The starting design was a 94-residue minibinder modelled against an 8-oxo-dGTP diphosphatase from Paenibacillus.

Target: MSKVEMTNMCMIHDRSTGKVLMQDRIKSWKGLSFPGGHVEDGESIIDSTIREIKEETGLTIADLELCGIVNWYNDVTGDKYLVFSYRTETFSGQLLEQTEEGRLLWVDKSELPSLPLAEGLKGRLPMFLDKAYSEGFGVWNEHRKSEMKWQ

Starting design: QRPPLAEAILRAFEVYEDGYSDDDPPPDAAIHALLDPFDDDDLLDAVLDELLPLFAEDAESSPEGRLRFRIFRRFVRRVRYLRRFRRRRRRRRR

The predicted pose of the binder on its target:
Amino acid sequence: MSKVEMTNMCMIHDRSTGKVLMQDRIKSWKGLSFPGGHVEDGESIIDSTIREIKEETGLTIADLELCGIVNWYNDVTGDKYLVFSYRTETFSGQLLEQTEEGRLLWVDKSELPSLPLAEGLKGRLPMFLDKAYSEGFGVWNEHRKSEMKWQ
Amino acid sequence: QRPPLAEAILRAFEVYEDGYSDDDPPPDAAIHALLDPFDDDDLLDAVLDELLPLFAEDAESSPEGRLRFRIFRRFVRRVRYLRRFRRRRRRRRR
């Protein structure tokens, strides 16, 4: 019986400064990335995103816009791994100074393509920035991970 | 010191943790390479259950420990799932 796992990511954009919030992951997921996490049992995808952002950053977000989905399929087990990619300009509260996942920092949105991003994030930027794709599709198993098919 | 299965689990977790990201599917290679030689699923489950509270204690001491425990919990779920999948495939071949 195949398993479906769902996660989220959220690009928080401050219109007044032109900056987006990133995590500088210093351990397992090295590189800059957007905050997010797993959808837990009994949660909606939107609620899980709001909860993860509050837990990881201290910010309360609203008015989430879905930018697209990254959809991984395991061709041995039949499992699916789904990443729901959101963005928002609506946030309030104070950033946590220290987080379990790494430092939080605001970076210029225009500089994103040139930053030391976590693996795979650079290819996803058109989804977040321009809503260029509805889906990125990939196949994985214990031996391989395909290129993304952006569509 | 440590039983061989506990050492294999901790080594598999170390490799899993290094490749782990919420943004990407789970890095299963080390689970297979290091744990497939151990066929006793009841013992495997027992050792995983022994290790969980040790990681939970580390979670109380630092943000890094909290992250590590969260990843370890997902690792445990993944190991149990892959072992169940393996048992189902082996039963079908009989």

The binder's acidic, proline-rich loop at positions 21 to 26 lay against target residues including R25, Y81, R124 and W140. Its fourth helix ran from target E100 past H38 to D79 and V76. All structures and outcomes here were computed, and experiments might show otherwise. Each candidate carried one or two replacements in the binder and was compared with the reference, the best design up to that point.

## Candidate 1

The replacement was R to N at position 70, where the fourth-helix arginine formed salt bridges with target E100 and E101. It was expected to weaken the complex, and it was dropped. N70 made no lasting contact, probably because a short, neutral side chain could neither reach nor offset those acids.

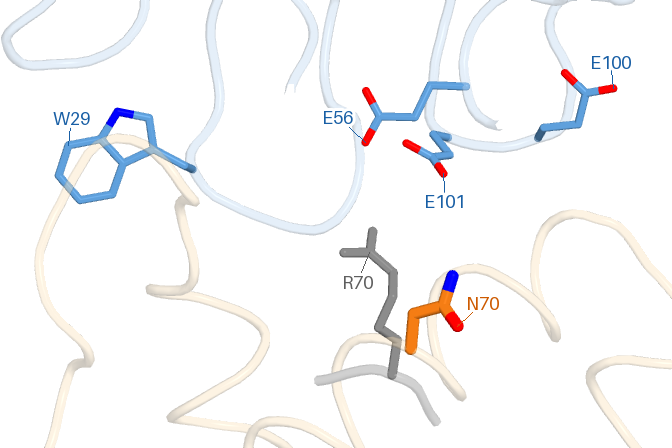
R to N at position 70 near target E100 and E101, with the old side chain gray, the new one orange and target residues blue. The close-ups each come from a single predicted structure, whose polar contacts are dashed; the text counts only contacts that most of the models share.

## Candidate 2

D to E at position 18 came with R to M at position 70. D18, in the first helix, grazed target S28, while R70 paired with target E100 and E101. When both were introduced, the predicted complex was weaker, and neither was kept. No reliable binding arrangement emerged. Losing the charge at 70 again was a plausible cause, though E18 may have contributed.

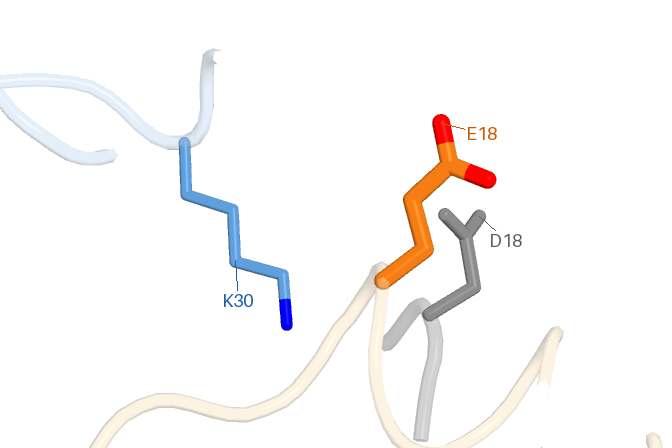
D to E at position 18, beside target K30.

## Candidate 3

This candidate combined A to H at position 29 with L to F at position 67. A29, in the second helix, brushed target E142. L67 lay against target E100 and E101, with a backbone hydrogen bond to E100. In the model, binding appeared about the same, so the reference stood. H29 remained peripheral, and F67 kept the packing without the hydrogen bond, suggesting some tolerance for larger side chains.

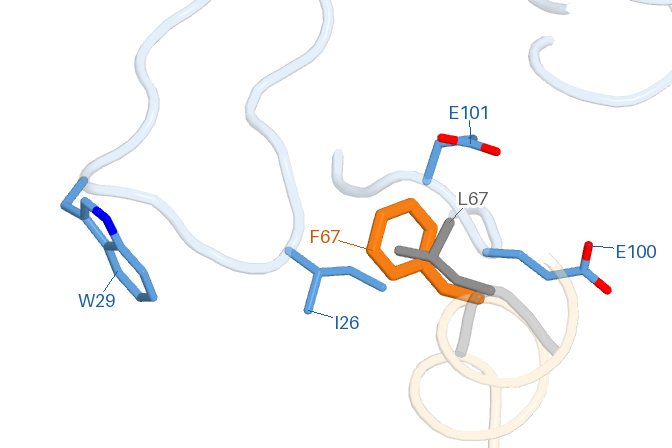
L to F at position 67, near target E100 and E101.

## Candidate 4

D to K at position 24 accompanied R to K at position 84. D24 formed salt bridges with target R124 and K145 and a backbone hydrogen bond with target Y81; R84 had no regular partner. The pair produced far weaker predicted binding and was discarded. The model could not place this binder confidently. Putting a positive charge beside two others at 24 was the likelier cause, though it was not tested alone.

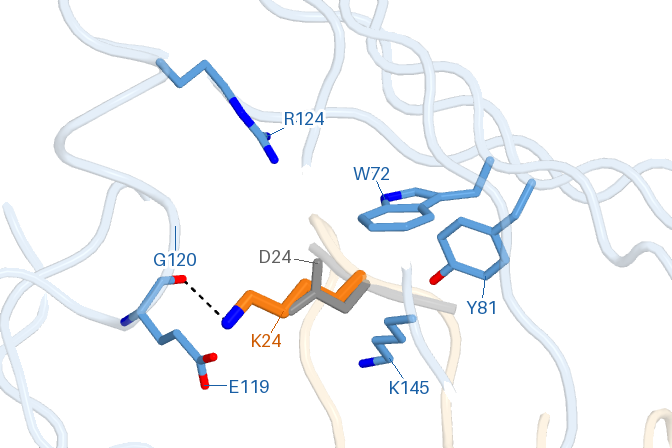
D to K at position 24, near target R124 and K145.

## Candidate 5

The replacements were S to T at position 21, which rested on target W29, and F to L at position 85, which covered target V76 and T77. They seemed roughly neutral for predicted binding and were not retained. T21 added a hydrogen bond to target R25, but L85 reached only T77, and binder P26 lost its packing against target W140. Gains and losses may have cancelled.

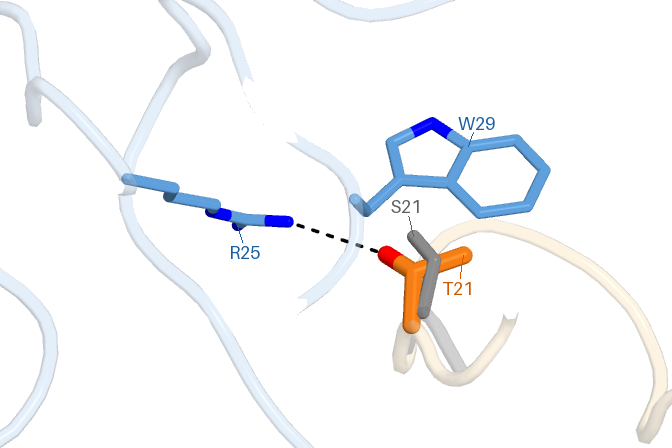
S to T at position 21, beside target R25 and W29.

## Candidate 6

R to H at position 74 changed a residue that packed against and hydrogen-bonded to target H38 and formed a salt bridge with target E40. This was expected to strengthen the complex, and it became the reference. H74 kept only the H38 packing, and binder L67 lost touch with target E101. However, binder E17, D18 and Y20 gained backbone hydrogen bonds with target K30. The local contacts did not explain the gain; the compact ring perhaps let the binder settle differently.

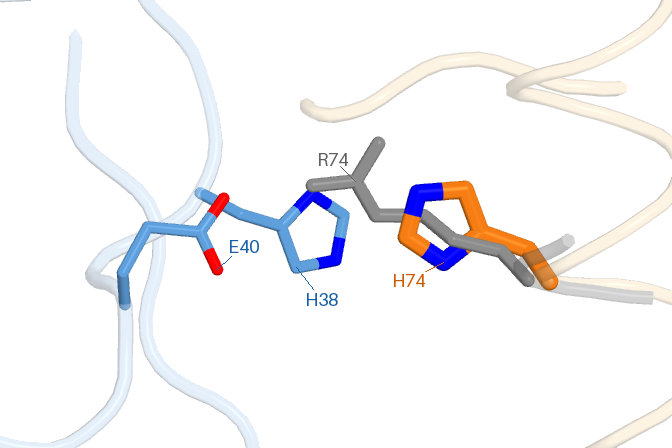
R to H at position 74, with target H38 and E40.

## Candidate 7

P to K at position 25 was paired with F to Y at position 85. P25 nestled among target W72, Y81 and W140, while F85 lay on target V76 and T77. With both introduced, the modelled complex was far weaker, and the reference stayed. No dependable pose was found. A flexible, charged lysine probably suited the aromatic pocket poorly, although the tyrosine's share was unknown.

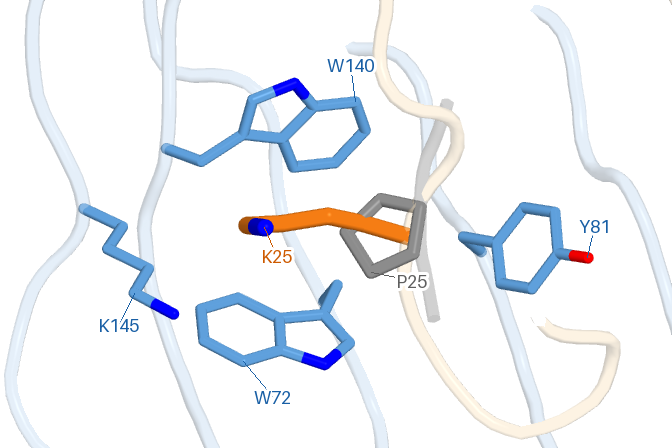
P to K at position 25, among target W72, Y81 and W140.

## Candidate 8

P to F at position 25, in that aromatic pocket, came with A to H at position 29, at the edge of target E142. In the model, binding appeared worse, and both were dropped. F25 touched all three rings plus target K145, and H29 stayed marginal. Binder D24 gained a hydrogen bond to target W72 but lost its R124 salt bridge, while binder D36 came close to the like-charged target E142. The larger ring may have displaced the loop.

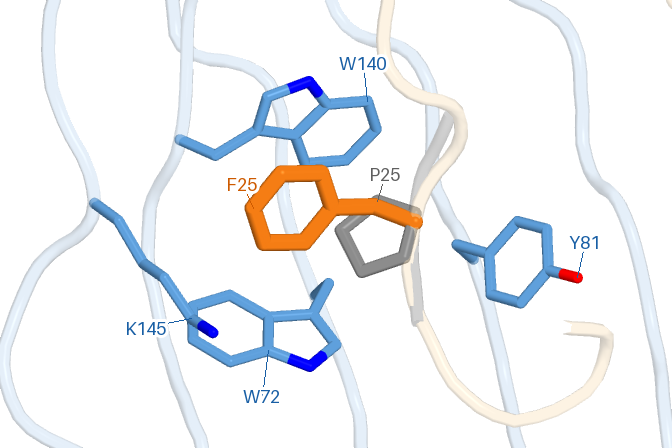
P to F at position 25, with target W72, Y81, W140 and K145.

## Candidate 9

S to D at position 21 accompanied Y to H at position 81. S21 now only skimmed target R25 and Y81. The binder's own Y81 lay against target K3, T77 and D79, hydrogen-bonding to D79. The pair produced much tighter predicted binding and became the reference. D21 formed a salt bridge with target R25, while H81 kept the K3 and D79 contacts and traded T77 for S2. The new charge pair was an appealing explanation, but neither replacement was isolated.

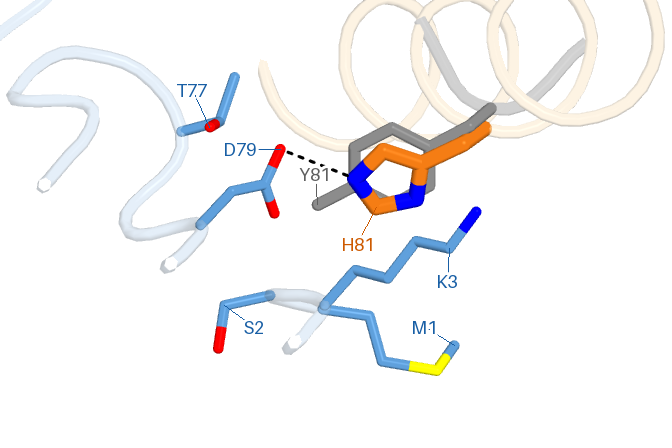
Y to H at binder position 81, near target S2, K3 and D79.

## Candidate 10

R to V at position 78 replaced a fourth-helix arginine that formed a salt bridge with target D79. It seemed to hurt predicted binding badly and was rejected. The binder's placement became uncertain. Valine offered neither reach nor charge, so the salt bridge was probably an important anchor.

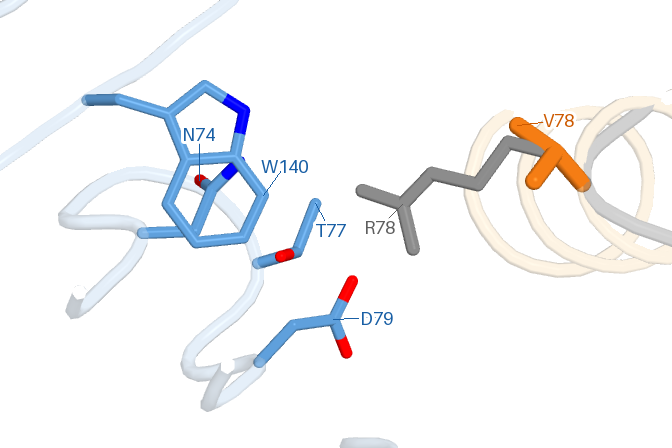
R to V at position 78, laid onto the earlier design's pose near target D79.

## Candidate 11

E to M at position 17 came with Y to N at position 20; both original residues made backbone hydrogen bonds with target K30. The pair was expected to weaken the complex and was set aside. M17 kept its bond, but N20 lost its own and only grazed target H38 and Y81. Binder D23 gained packing against target R124, while D22 lost its hydrogen bond to target H38. Tyrosine may have helped position the loop, though M17 also removed a charge.

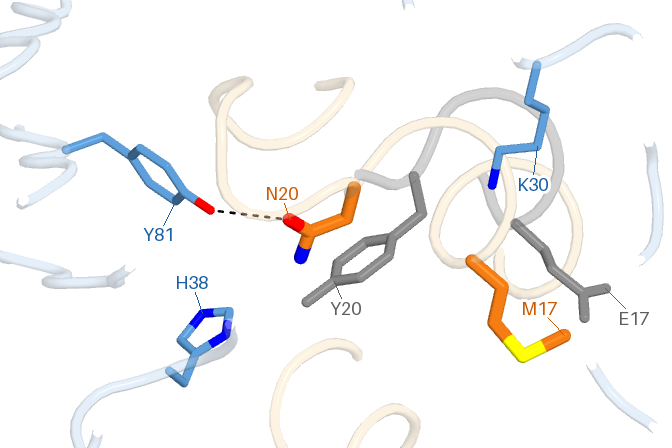
Y to N at position 20 and E to M at position 17, with target K30, H38 and Y81.

## Candidate 12

P to F at position 25, amid target W72, Y81 and W140, was now tried alone on the newer reference. When it was introduced, the predicted complex was far weaker, so proline stayed. This time no convincing pose appeared. An aromatic pocket apparently needed more than a hydrophobic occupant: proline's small size and backbone rigidity probably mattered.

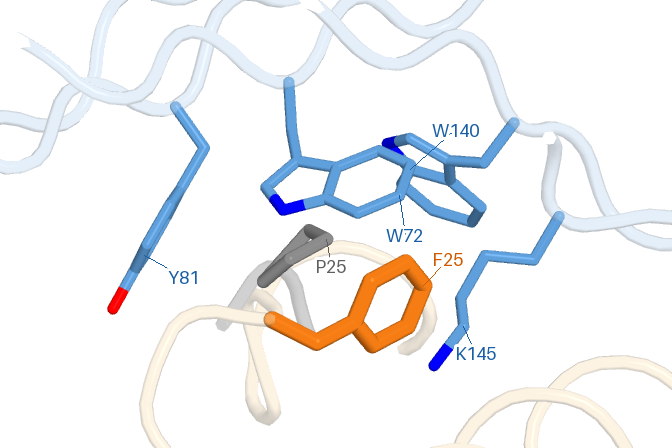
P to F at position 25, among target W72, Y81 and W140.

## Candidate 13

Y to K at position 20 altered the loop residue with a backbone hydrogen bond to target K30. In the model, it left the binder worse at binding, and it was dropped. K20 kept that bond and added one to target Y81, and binder D18 gained a salt bridge with target K27. Yet binder D22 again lost its bond to target H38, suggesting that tyrosine supported its neighbor's position.

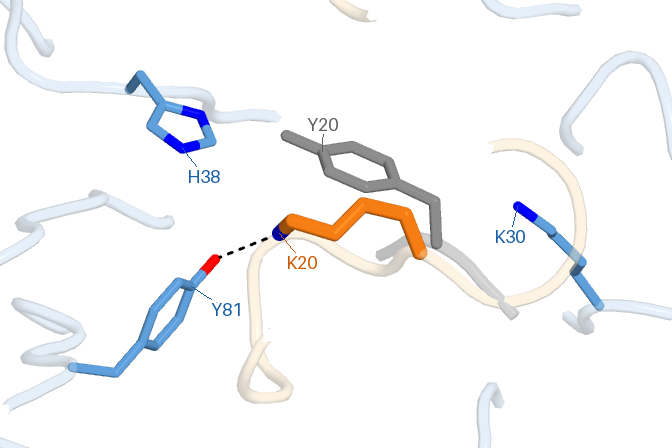
Y to K at position 20, with target K30, H38 and Y81.

## Candidate 14

P to W at position 25 was combined with R to M at position 78, changing both the aromatic pocket's occupant and the partner of target D79. The result was far weaker predicted binding, and neither was kept. The model found no trustworthy arrangement. Either crowding at 25 or the missing charge at 78 might have sufficed.

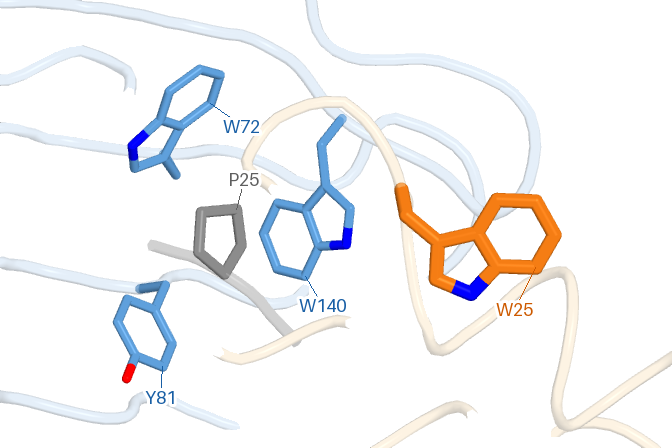
P to W at position 25, laid onto the earlier design's pose beside target W72, Y81 and W140.

## Candidate 15

D to E at position 24 accompanied P to L at position 63. D24 paired with target R124 and K145 and made a backbone hydrogen bond with target Y81; P63, in the fourth helix, touched target E100. Together they seemed to help predicted binding, giving a new reference. E24 kept both salt bridges without the backbone bond, and L63 spread across target Q98, T99 and E100. Binder D22 lost its packing against target G37, and H32 its hydrogen bond to target E142. Leucine's broader contact may have outweighed these losses, but the credit could not be divided.

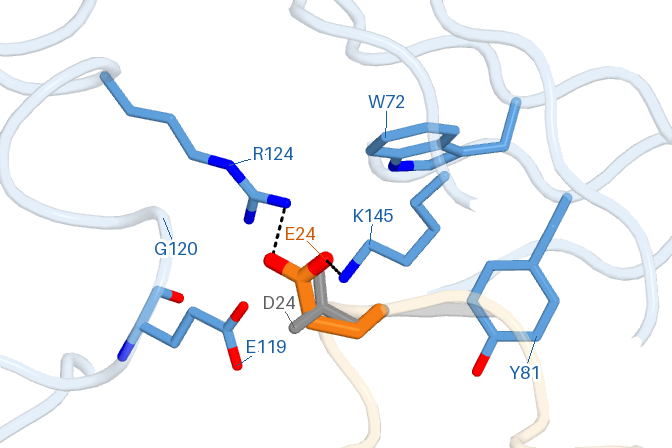
D to E at position 24, near target R124 and K145.

## Candidate 16

P to I at position 26 came with H to W at position 32. P26 lay against target Y81 and W140, with a backbone hydrogen bond to W140, and H32 rested on target E142. The pair was expected to weaken the complex greatly and was discarded. W32 still met E142, but I26 hardly reached W140. Contacts shifted elsewhere too: binder D18 and D28 gained polar partners, while R66 and F85 lost packing. Losing the second proline may have unseated the loop, though W32 could have contributed.

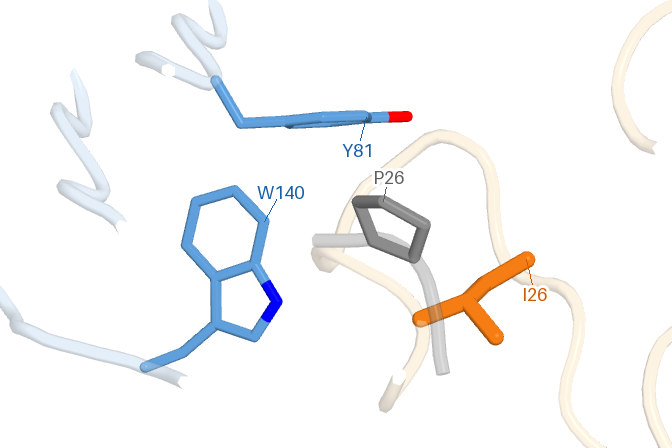
P to I at position 26, beside target Y81 and W140.

## The resulting design

The best design was candidate 15, carrying D21, E24, L63, H74 and H81. It was predicted to bind far better than the start, with a confidently modelled interface.

Final design: QRPPLAEAILRAFEVYEDGYDDDEPPPDAAIHALLDPFDDDDLLDAVLDELLPLFAEDAESSLEGRLRFRIFRHFVRRVRHLRRFRRRRRRRRR

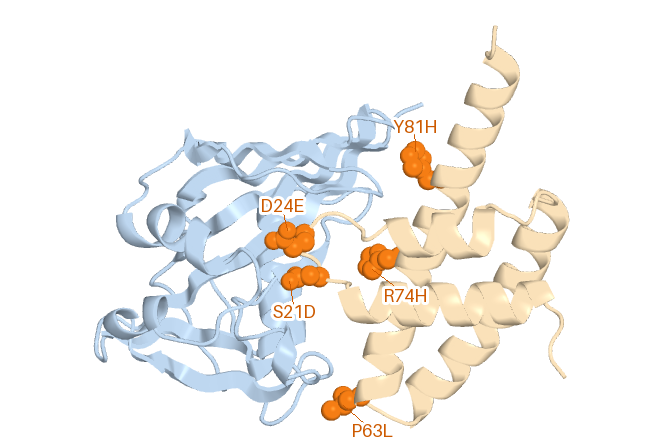
The whole final complex, with the target pale blue, the binder pale orange and side chains that differ from the start as orange spheres.

The predictions favored a binder loop with acids at 21 and 24, facing target R25 and the R124 and K145 pair, followed by prolines at 25 and 26 against the target's aromatic rings. Binder D22 and D23, never varied, held target H38, S33 and R124, with tyrosine preferred at 20. Along the fourth helix, the model favored arginines at 70 and 78 for target E100, E101 and D79, and histidine at 74 against target H38. Leucine at 63 and histidine at 81 also fitted, though each was supported only as part of a pair.

The changes to avoid, by these predictions, were neutral residues at 70 or 78, bulky or charged residues at 25, and replacements of Y20. A positive charge at 24 and loss of P26 were probably harmful too.